A phenylalanine on a strand of the target, a DUF4253 domain-containing protein, is the landmark of this binding site. The starting 65-residue minibinder met it with both a strand and a helix, and that helix also lay across the target's own helices.

Target sequence: MHVNSEACEKTPGAIRKALERRPDWLMGFTQDFMCAAGEFDQAAMDAAVDKWFPAACACATPGYVDEIEDIARRMNEGDTEGLVFWDSDGNAWDADNNPLPRRRSGS

Starting binder: PPPRGTFSVRVKLKLSGGSAELARLVAEELLPAILRRAGLPPSRRVRIEVRRLSDDEYEIIIIFR

A model of the two together, with the target as the first chain:
Amino acid sequence: MHVNSEACEKTPGAIRKALERRPDWLMGFTQDFMCAAGEFDQAAMDAAVDKWFPAACACATPGYVDEIEDIARRMNEGDTEGLVFWDSDGNAWDADNNPLPRRRSGS
Amino acid sequence: PPPRGTFSVRVKLKLSGGSAELARLVAEELLPAILRRAGLPPSRRVRIEVRRLSDDEYEIIIIFR
Repeated sequence: MHVNSEACEKTPGAIRKALERRPDWLMGFTQDFMCAAGEFDQAAMDAAVDKWFPAACACATPGYVDEIEDIARRMNEGDTEGLVFWDSDGNAWDADNNPLPRRRSGS
Repeated sequence: PPPRGTFSVRVKLKLSGGSAELARLVAEELLPAILRRAGLPPSRRVRIEVRRLSDDEYEIIIIFR
């Protein structure tokens, strides 16, 4: 699956509409953009558009957001490949292992 | 649960045609699942750092405090 950058116009209105399937993302864009607009800060308005445009394109690309949600689901089901945990002492853990403060084996 | 103090998690994500900003949003969505799987409590303060490893791969570093 590849994000189609032509699936969404790079305008505040198109971004808002595309993000409607992800209310949490829509809220983030709305907060950034409306804050900038309320201060009449064009540079900040442009920055909000630039920041959220990739997410809008993802929402406008059929199946892309569904794939992201599937990744989260698989991780909840125990697919933790690629996870590395560090503690403040610099020790690393595998995602499938017990935390380092516990004794290995036999715990 | 992890030891006391600062703790971090690294996750590699494959996001075809993505960006660092999209990778950050995905990491924020994955955060509850990552914390739950690791036996970590919900964090009041988490810093997420994103590194682009390649065109399609991003390393997400979640720093729990």

All structures and outcomes here were computed rather than measured, and real binding may differ. Each design was made from the best one so far, called the parent, and compared with it.

## Design 1: S19->L

Binder S19, in a loop, rested against target P54. With S19->L, the binder was predicted to bind less tightly, and the parent stayed. No reliable pose emerged for the leucine, so contacts could not explain the loss.

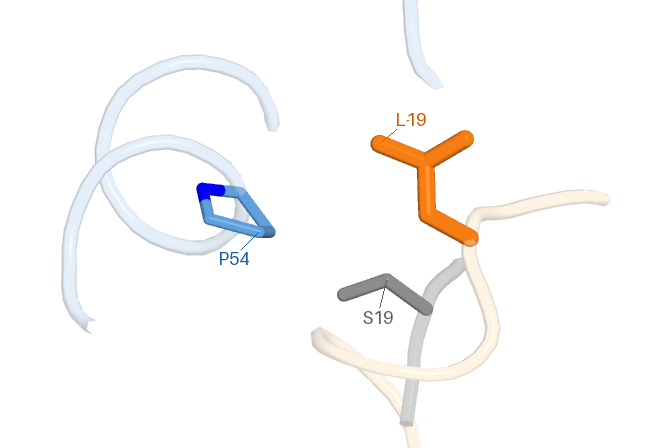
S19->L beside target P54, with the old side chain gray, the new one orange and the target's residues blue. Only one of the repeated predictions is pictured each time, with dashes for its possible hydrogen bonds; the description keeps to bonds found in a majority of the models.

## Design 2: V11->Y

V11->Y replaced a valine on the binder's first strand that touched target L83. This binder was modelled to bind far more strongly and became the parent. The tyrosine kept target L83 and also reached M75 and G82, suggesting that its ring filled space between the target's strand and helix that valine could not span.

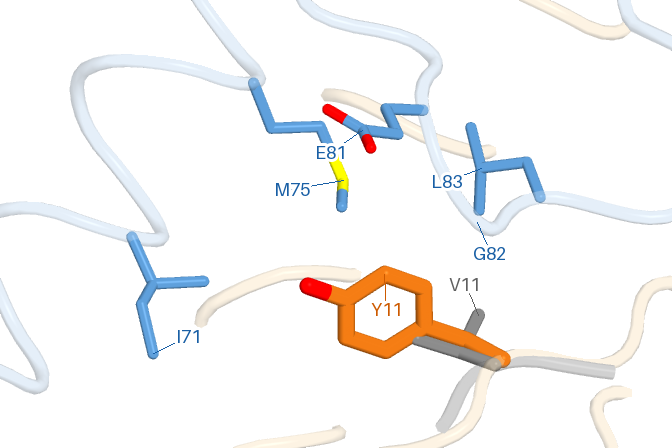
V11->Y among target I71, M75, E81, G82 and L83.

## Design 3: L22->A

On the binder's helix, L22 nestled among target W25, A55, A58 and Y64. The L22->A variant lost much of its predicted affinity and was dropped. Its pose was uncertain, but alanine was probably too short to fill this hydrophobic pocket.

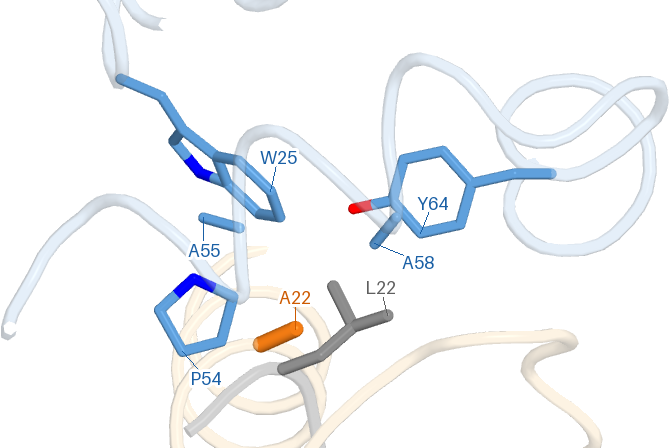
L22->A among target W25, P54, A55, A58 and Y64.

## Design 4: L30->I

Farther along the helix, binder L30 lay against target I71, A72 and M75. For the binder carrying L30->I, computed association was about on par with the parent, which was retained. Isoleucine held target A72 and M75 but released I71, which binder Y11 picked up. The patch seemed to accept either hydrophobic shape.

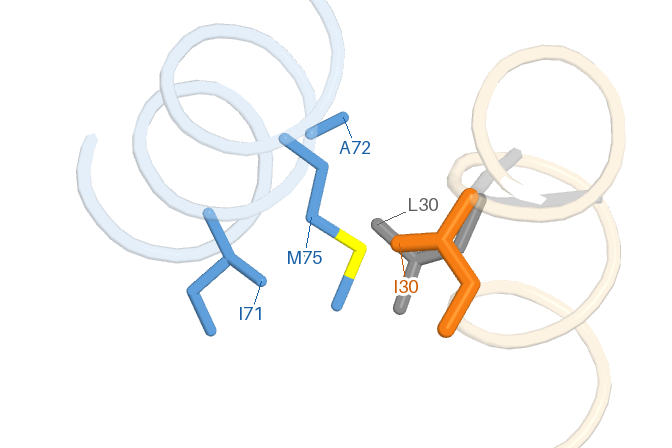
L30->I against target I71, A72 and M75.

## Design 5: E59->Q

Binder E59, on the third strand, had no lasting contact with the target. Per the model, E59->Q probably impaired recognition, and it was discarded. Glutamine removed a negative charge and found no steady partner either. Contacts shifted around target F85 and W86, but they did not clearly explain the result.

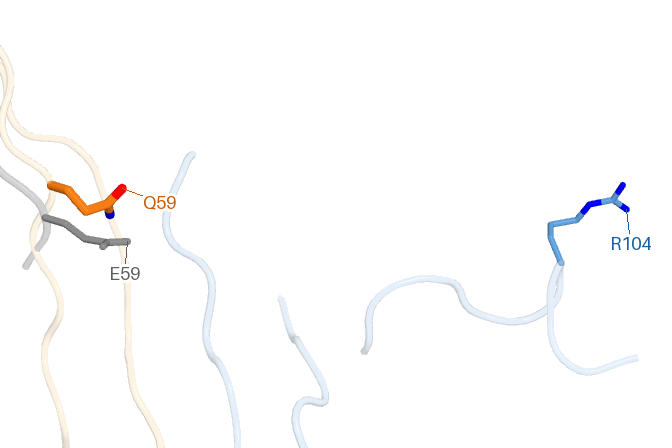
E59->Q with target R104.

## Design 6: S16->P

S16->P altered a binder loop residue that touched target H2 and hydrogen-bonded through its backbone to target V3 and Y64. Compared with the parent, this binder showed a gain in predicted affinity and was carried forward. Proline preserved those interactions and added target M1. Its ring restricts the backbone, which may have steadied the loop in a shape suited to the target's N-terminus.

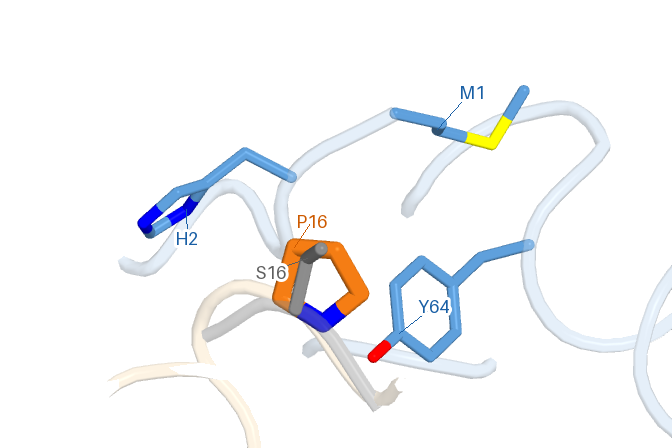
S16->P near target M1, H2 and Y64.

## Design 7: G17->Y

Next door, binder G17 only grazed target H2 and V3. With G17->Y, the binder was expected to bind far less tightly, so glycine stayed. Tyrosine reached target V3, S5 and P54, but binder P16 lost its hydrogen bond to target Y64, and binder L15 and V9 lost target I68 and L83, respectively. Accommodating the ring probably disturbed the loop at a cost the new contacts could not repay.

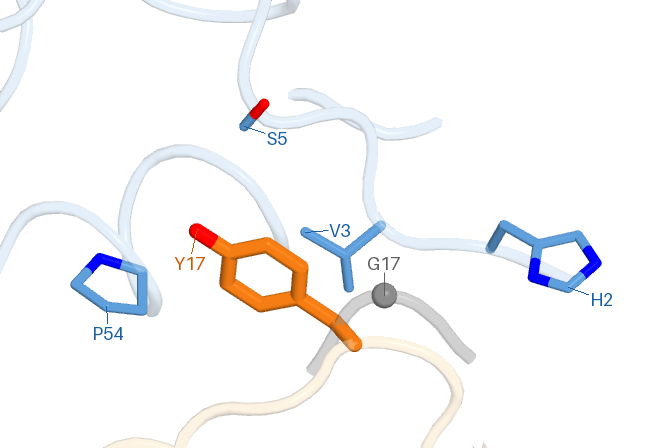
G17->Y near target H2, V3, S5 and P54.

## Design 8: L15->V

In the same loop, binder L15 leaned on target Y64 and I68. The L15->V variant suffered a large loss of computed affinity and was set aside. Valine just brushed Y64, while binder Y11 and I34 both lost target M75. Leucine's extra reach apparently helped seat the binder well beyond this loop.

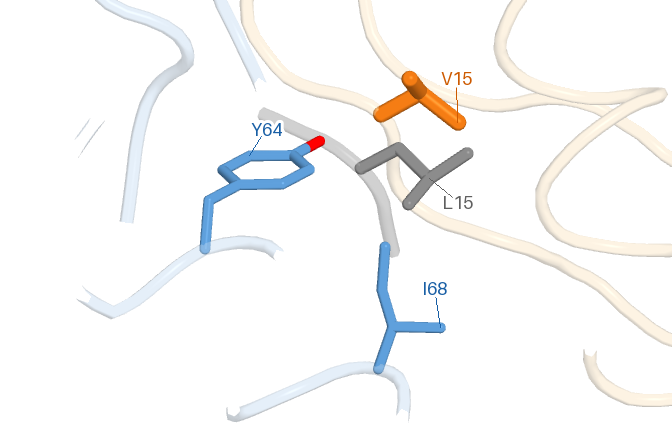
L15->V beside target Y64 and I68.

## Design 9: S8->I/R51->H

Binder S8 paired its backbone with target W86, while binder R51, on the second strand, had no stable target contact. For the binder carrying S8->I/R51->H, predicted association was disfavored relative to the parent, and neither substitution was kept. Isoleucine retained the backbone bond, histidine gained no partner, and binder V9 lost target L83. The effects of the two substitutions could not be separated.

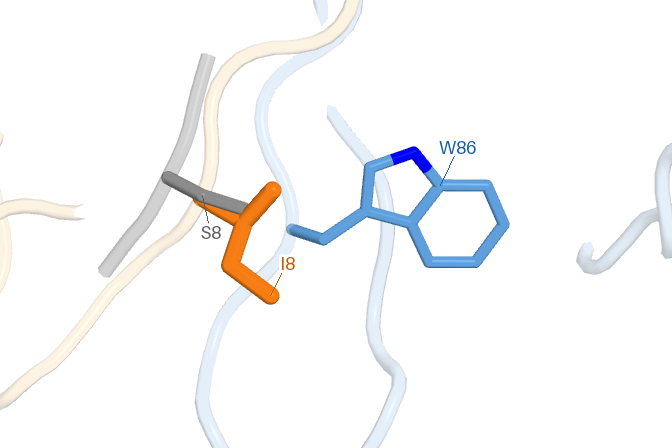
S8->I beside target W86.

## Design 10: P1->Q/G17->M

Binder P1 lightly touched target N97, as binder G17 did target H2 and V3. Per the model, P1->Q/G17->M probably impaired recognition severely, leaving the parent in place. Glutamine settled against target N97 with a backbone hydrogen bond, methionine skimmed target S5, and binder P16 lost its backbone bond to target V3. A disturbed loop was again plausible, although the change at position 1 may have contributed.

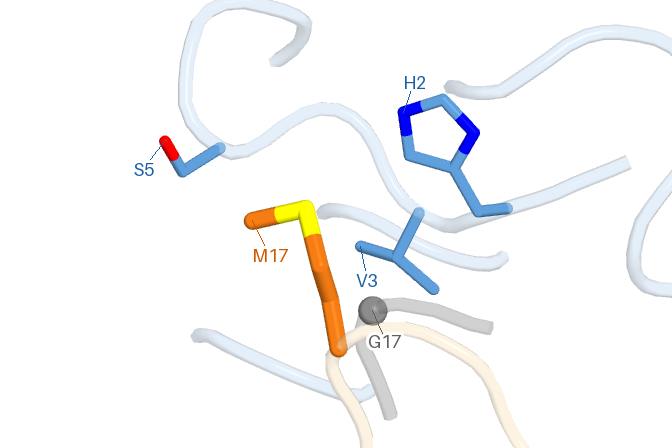
G17->M near target H2, V3 and S5.

## Design 11: V9->L

V9->L lengthened a binder strand residue that sat against target L83 and F85. Compared with the parent, this binder showed a large loss of predicted affinity and was not kept. Leucine touched only F85, and binder R37 lost a hydrogen bond to the backbone of target A95. Valine, compact and branched near the backbone, favors strands and probably fitted this spot better.

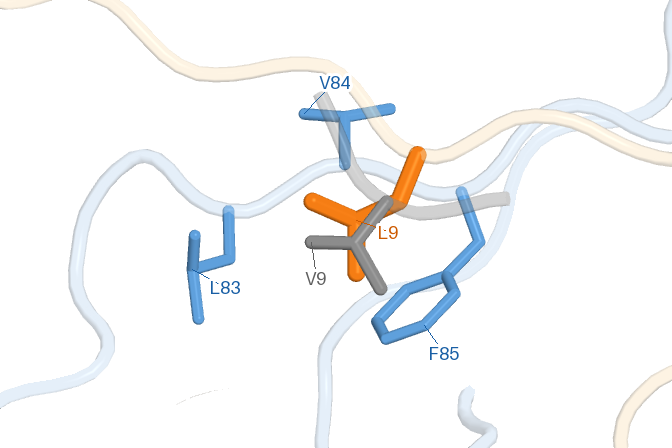
V9->L against target L83, V84 and F85.

## Design 12: P1->N/G17->W

Binder P1 had only glancing contact with target N97, and binder G17 with target H2 and V3. With P1->N/G17->W, the binder was predicted to bind far less tightly, and both substitutions were dropped. Asparagine made no lasting contact, tryptophan lay on target H2, and binder P16 again lost its bond to target V3. Neither substitution was isolated, but the result fitted a loop with little tolerance for bulk at position 17.

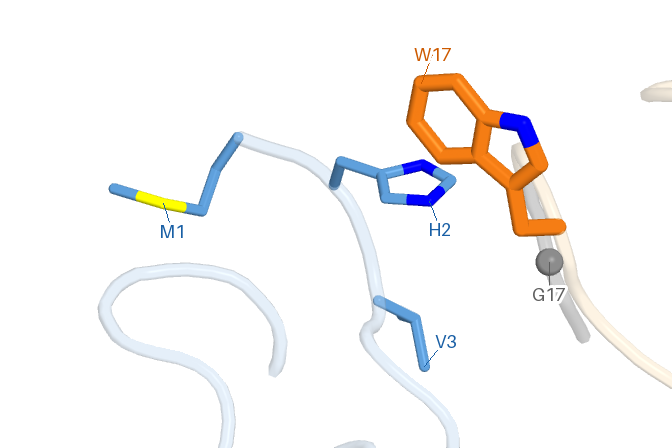
G17->W near target M1, H2 and V3.

## Design 13: T6->A

T6->A trimmed a binder loop residue that made faint contact with target D87 and S88. This binder was modelled to bind more strongly and became the parent. Alanine settled onto target F85, while binder F7 left that ring, touched target D87 and formed a backbone bond with target W86. The smaller side chain may have let the strands pair over a longer stretch.

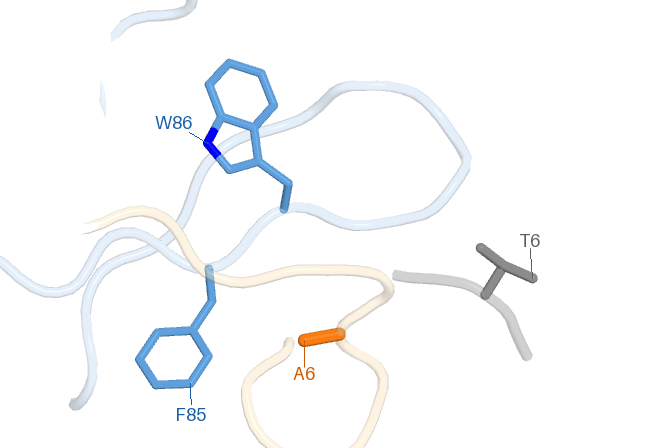
T6->A near target F85 and W86, with the old binder laid onto the new pose.

## Design 14: F7->K/E29->Y

Binder F7 paired with the backbone of target W86 and touched D87 and S88. Binder E29 touched target A72 and formed a salt bridge with target R22, but also sat near the target's negatively charged D24. For the binder carrying F7->K/E29->Y, computed association was favored over the parent, and both substitutions were carried forward.

Lysine kept the phenylalanine's contacts, while tyrosine spread across target R22, I68, E69 and A72. Broader packing and relief of charge repulsion may have outweighed the lost salt bridge, though neither substitution could be credited alone.

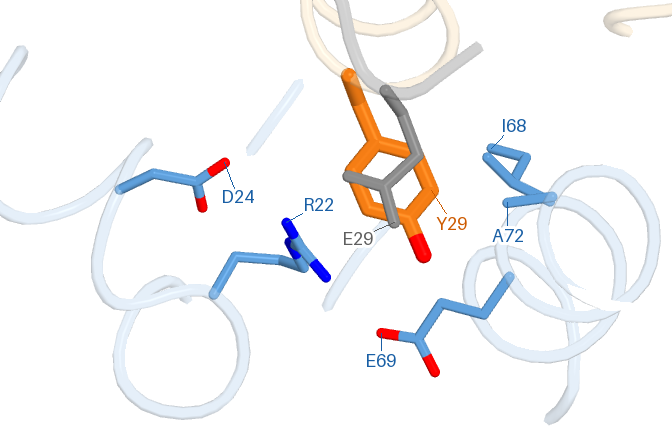
E29->Y among target R22, D24, I68, E69 and A72.

## Design 15: S8->M

Binder S8 held target W86 through a backbone hydrogen bond. Per the model, S8->M probably impaired recognition, so serine remained. Methionine kept the bond and added packing against W86, but binder P2 lost target F85, and binder R37 lost its packing against target M75 and G78. The larger side chain may have shifted how the binder sat.

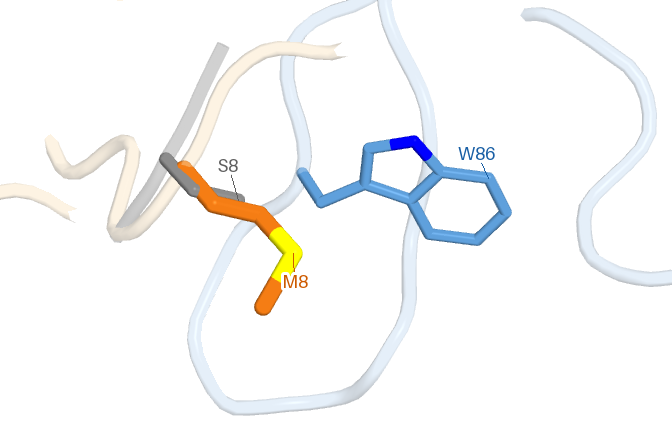
S8->M beside target W86.

## Design 16: R37->I

R37->I replaced a binder helix residue that hydrogen-bonded to the backbone of target M75 and lay along M75, G78, T80 and L83. Compared with the parent, this binder showed essentially no change in predicted affinity, and arginine was retained. Isoleucine gave up the hydrogen bond but still covered target M75, T80 and L83, suggesting that nonpolar packing mattered more here than charge.

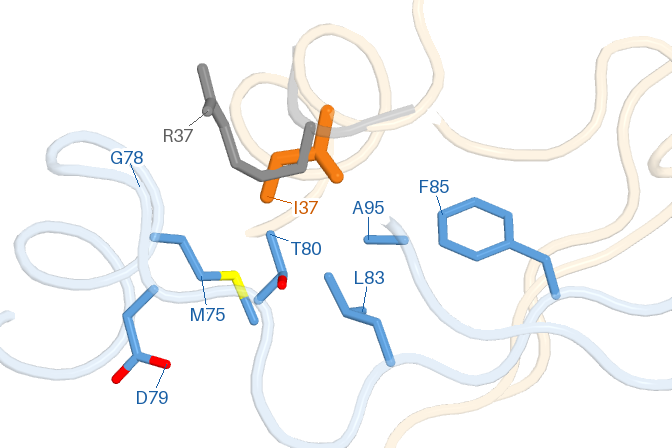
R37->I among target M75, G78, D79, T80, L83, F85 and A95.

## The final design and what the target wants

Design 14 was the best overall, and was predicted to bind far better than the start. It carried T6->A/F7->K/V11->Y/S16->P/E29->Y.

Final binder: PPPRGAKSVRYKLKLPGGSAELARLVAEYLLPAILRRAGLPPSRRVRIEVRRLSDDEYEIIIIFR

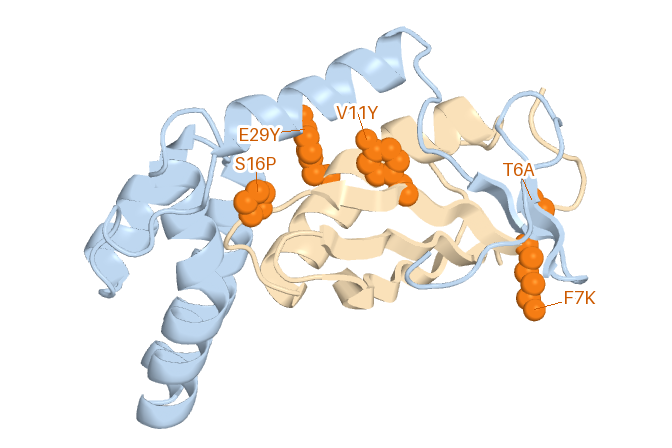
The final complex, with the target pale blue, the binder pale orange and side chains that differ from the start as orange spheres.

Along the target's strand, the predictions favor backbone pairing from binder positions 7, 8 and 10 to target W86 and V84. They prefer compact side chains nearby: alanine at 6 and valine at 9 against target F85, and serine at 8. Position 11 has room for a tyrosine bridging target L83 and M75.

Across the target's helices, they favor leucines at binder positions 15 and 22, around target Y64, and accept leucine or isoleucine at 30 and arginine or isoleucine at 37. Tyrosine at 29 is favored in combination with lysine at 7. At the target's N-terminus, the preferred binder loop has proline at 16 and glycine at 17.

The predictions argue against shortening binder residues 15 or 22, adding bulk at 8, 9 or 17, or swapping E59 for glutamine. A larger side chain's new contacts tended not to pay when existing packing or backbone bonds were lost in exchange.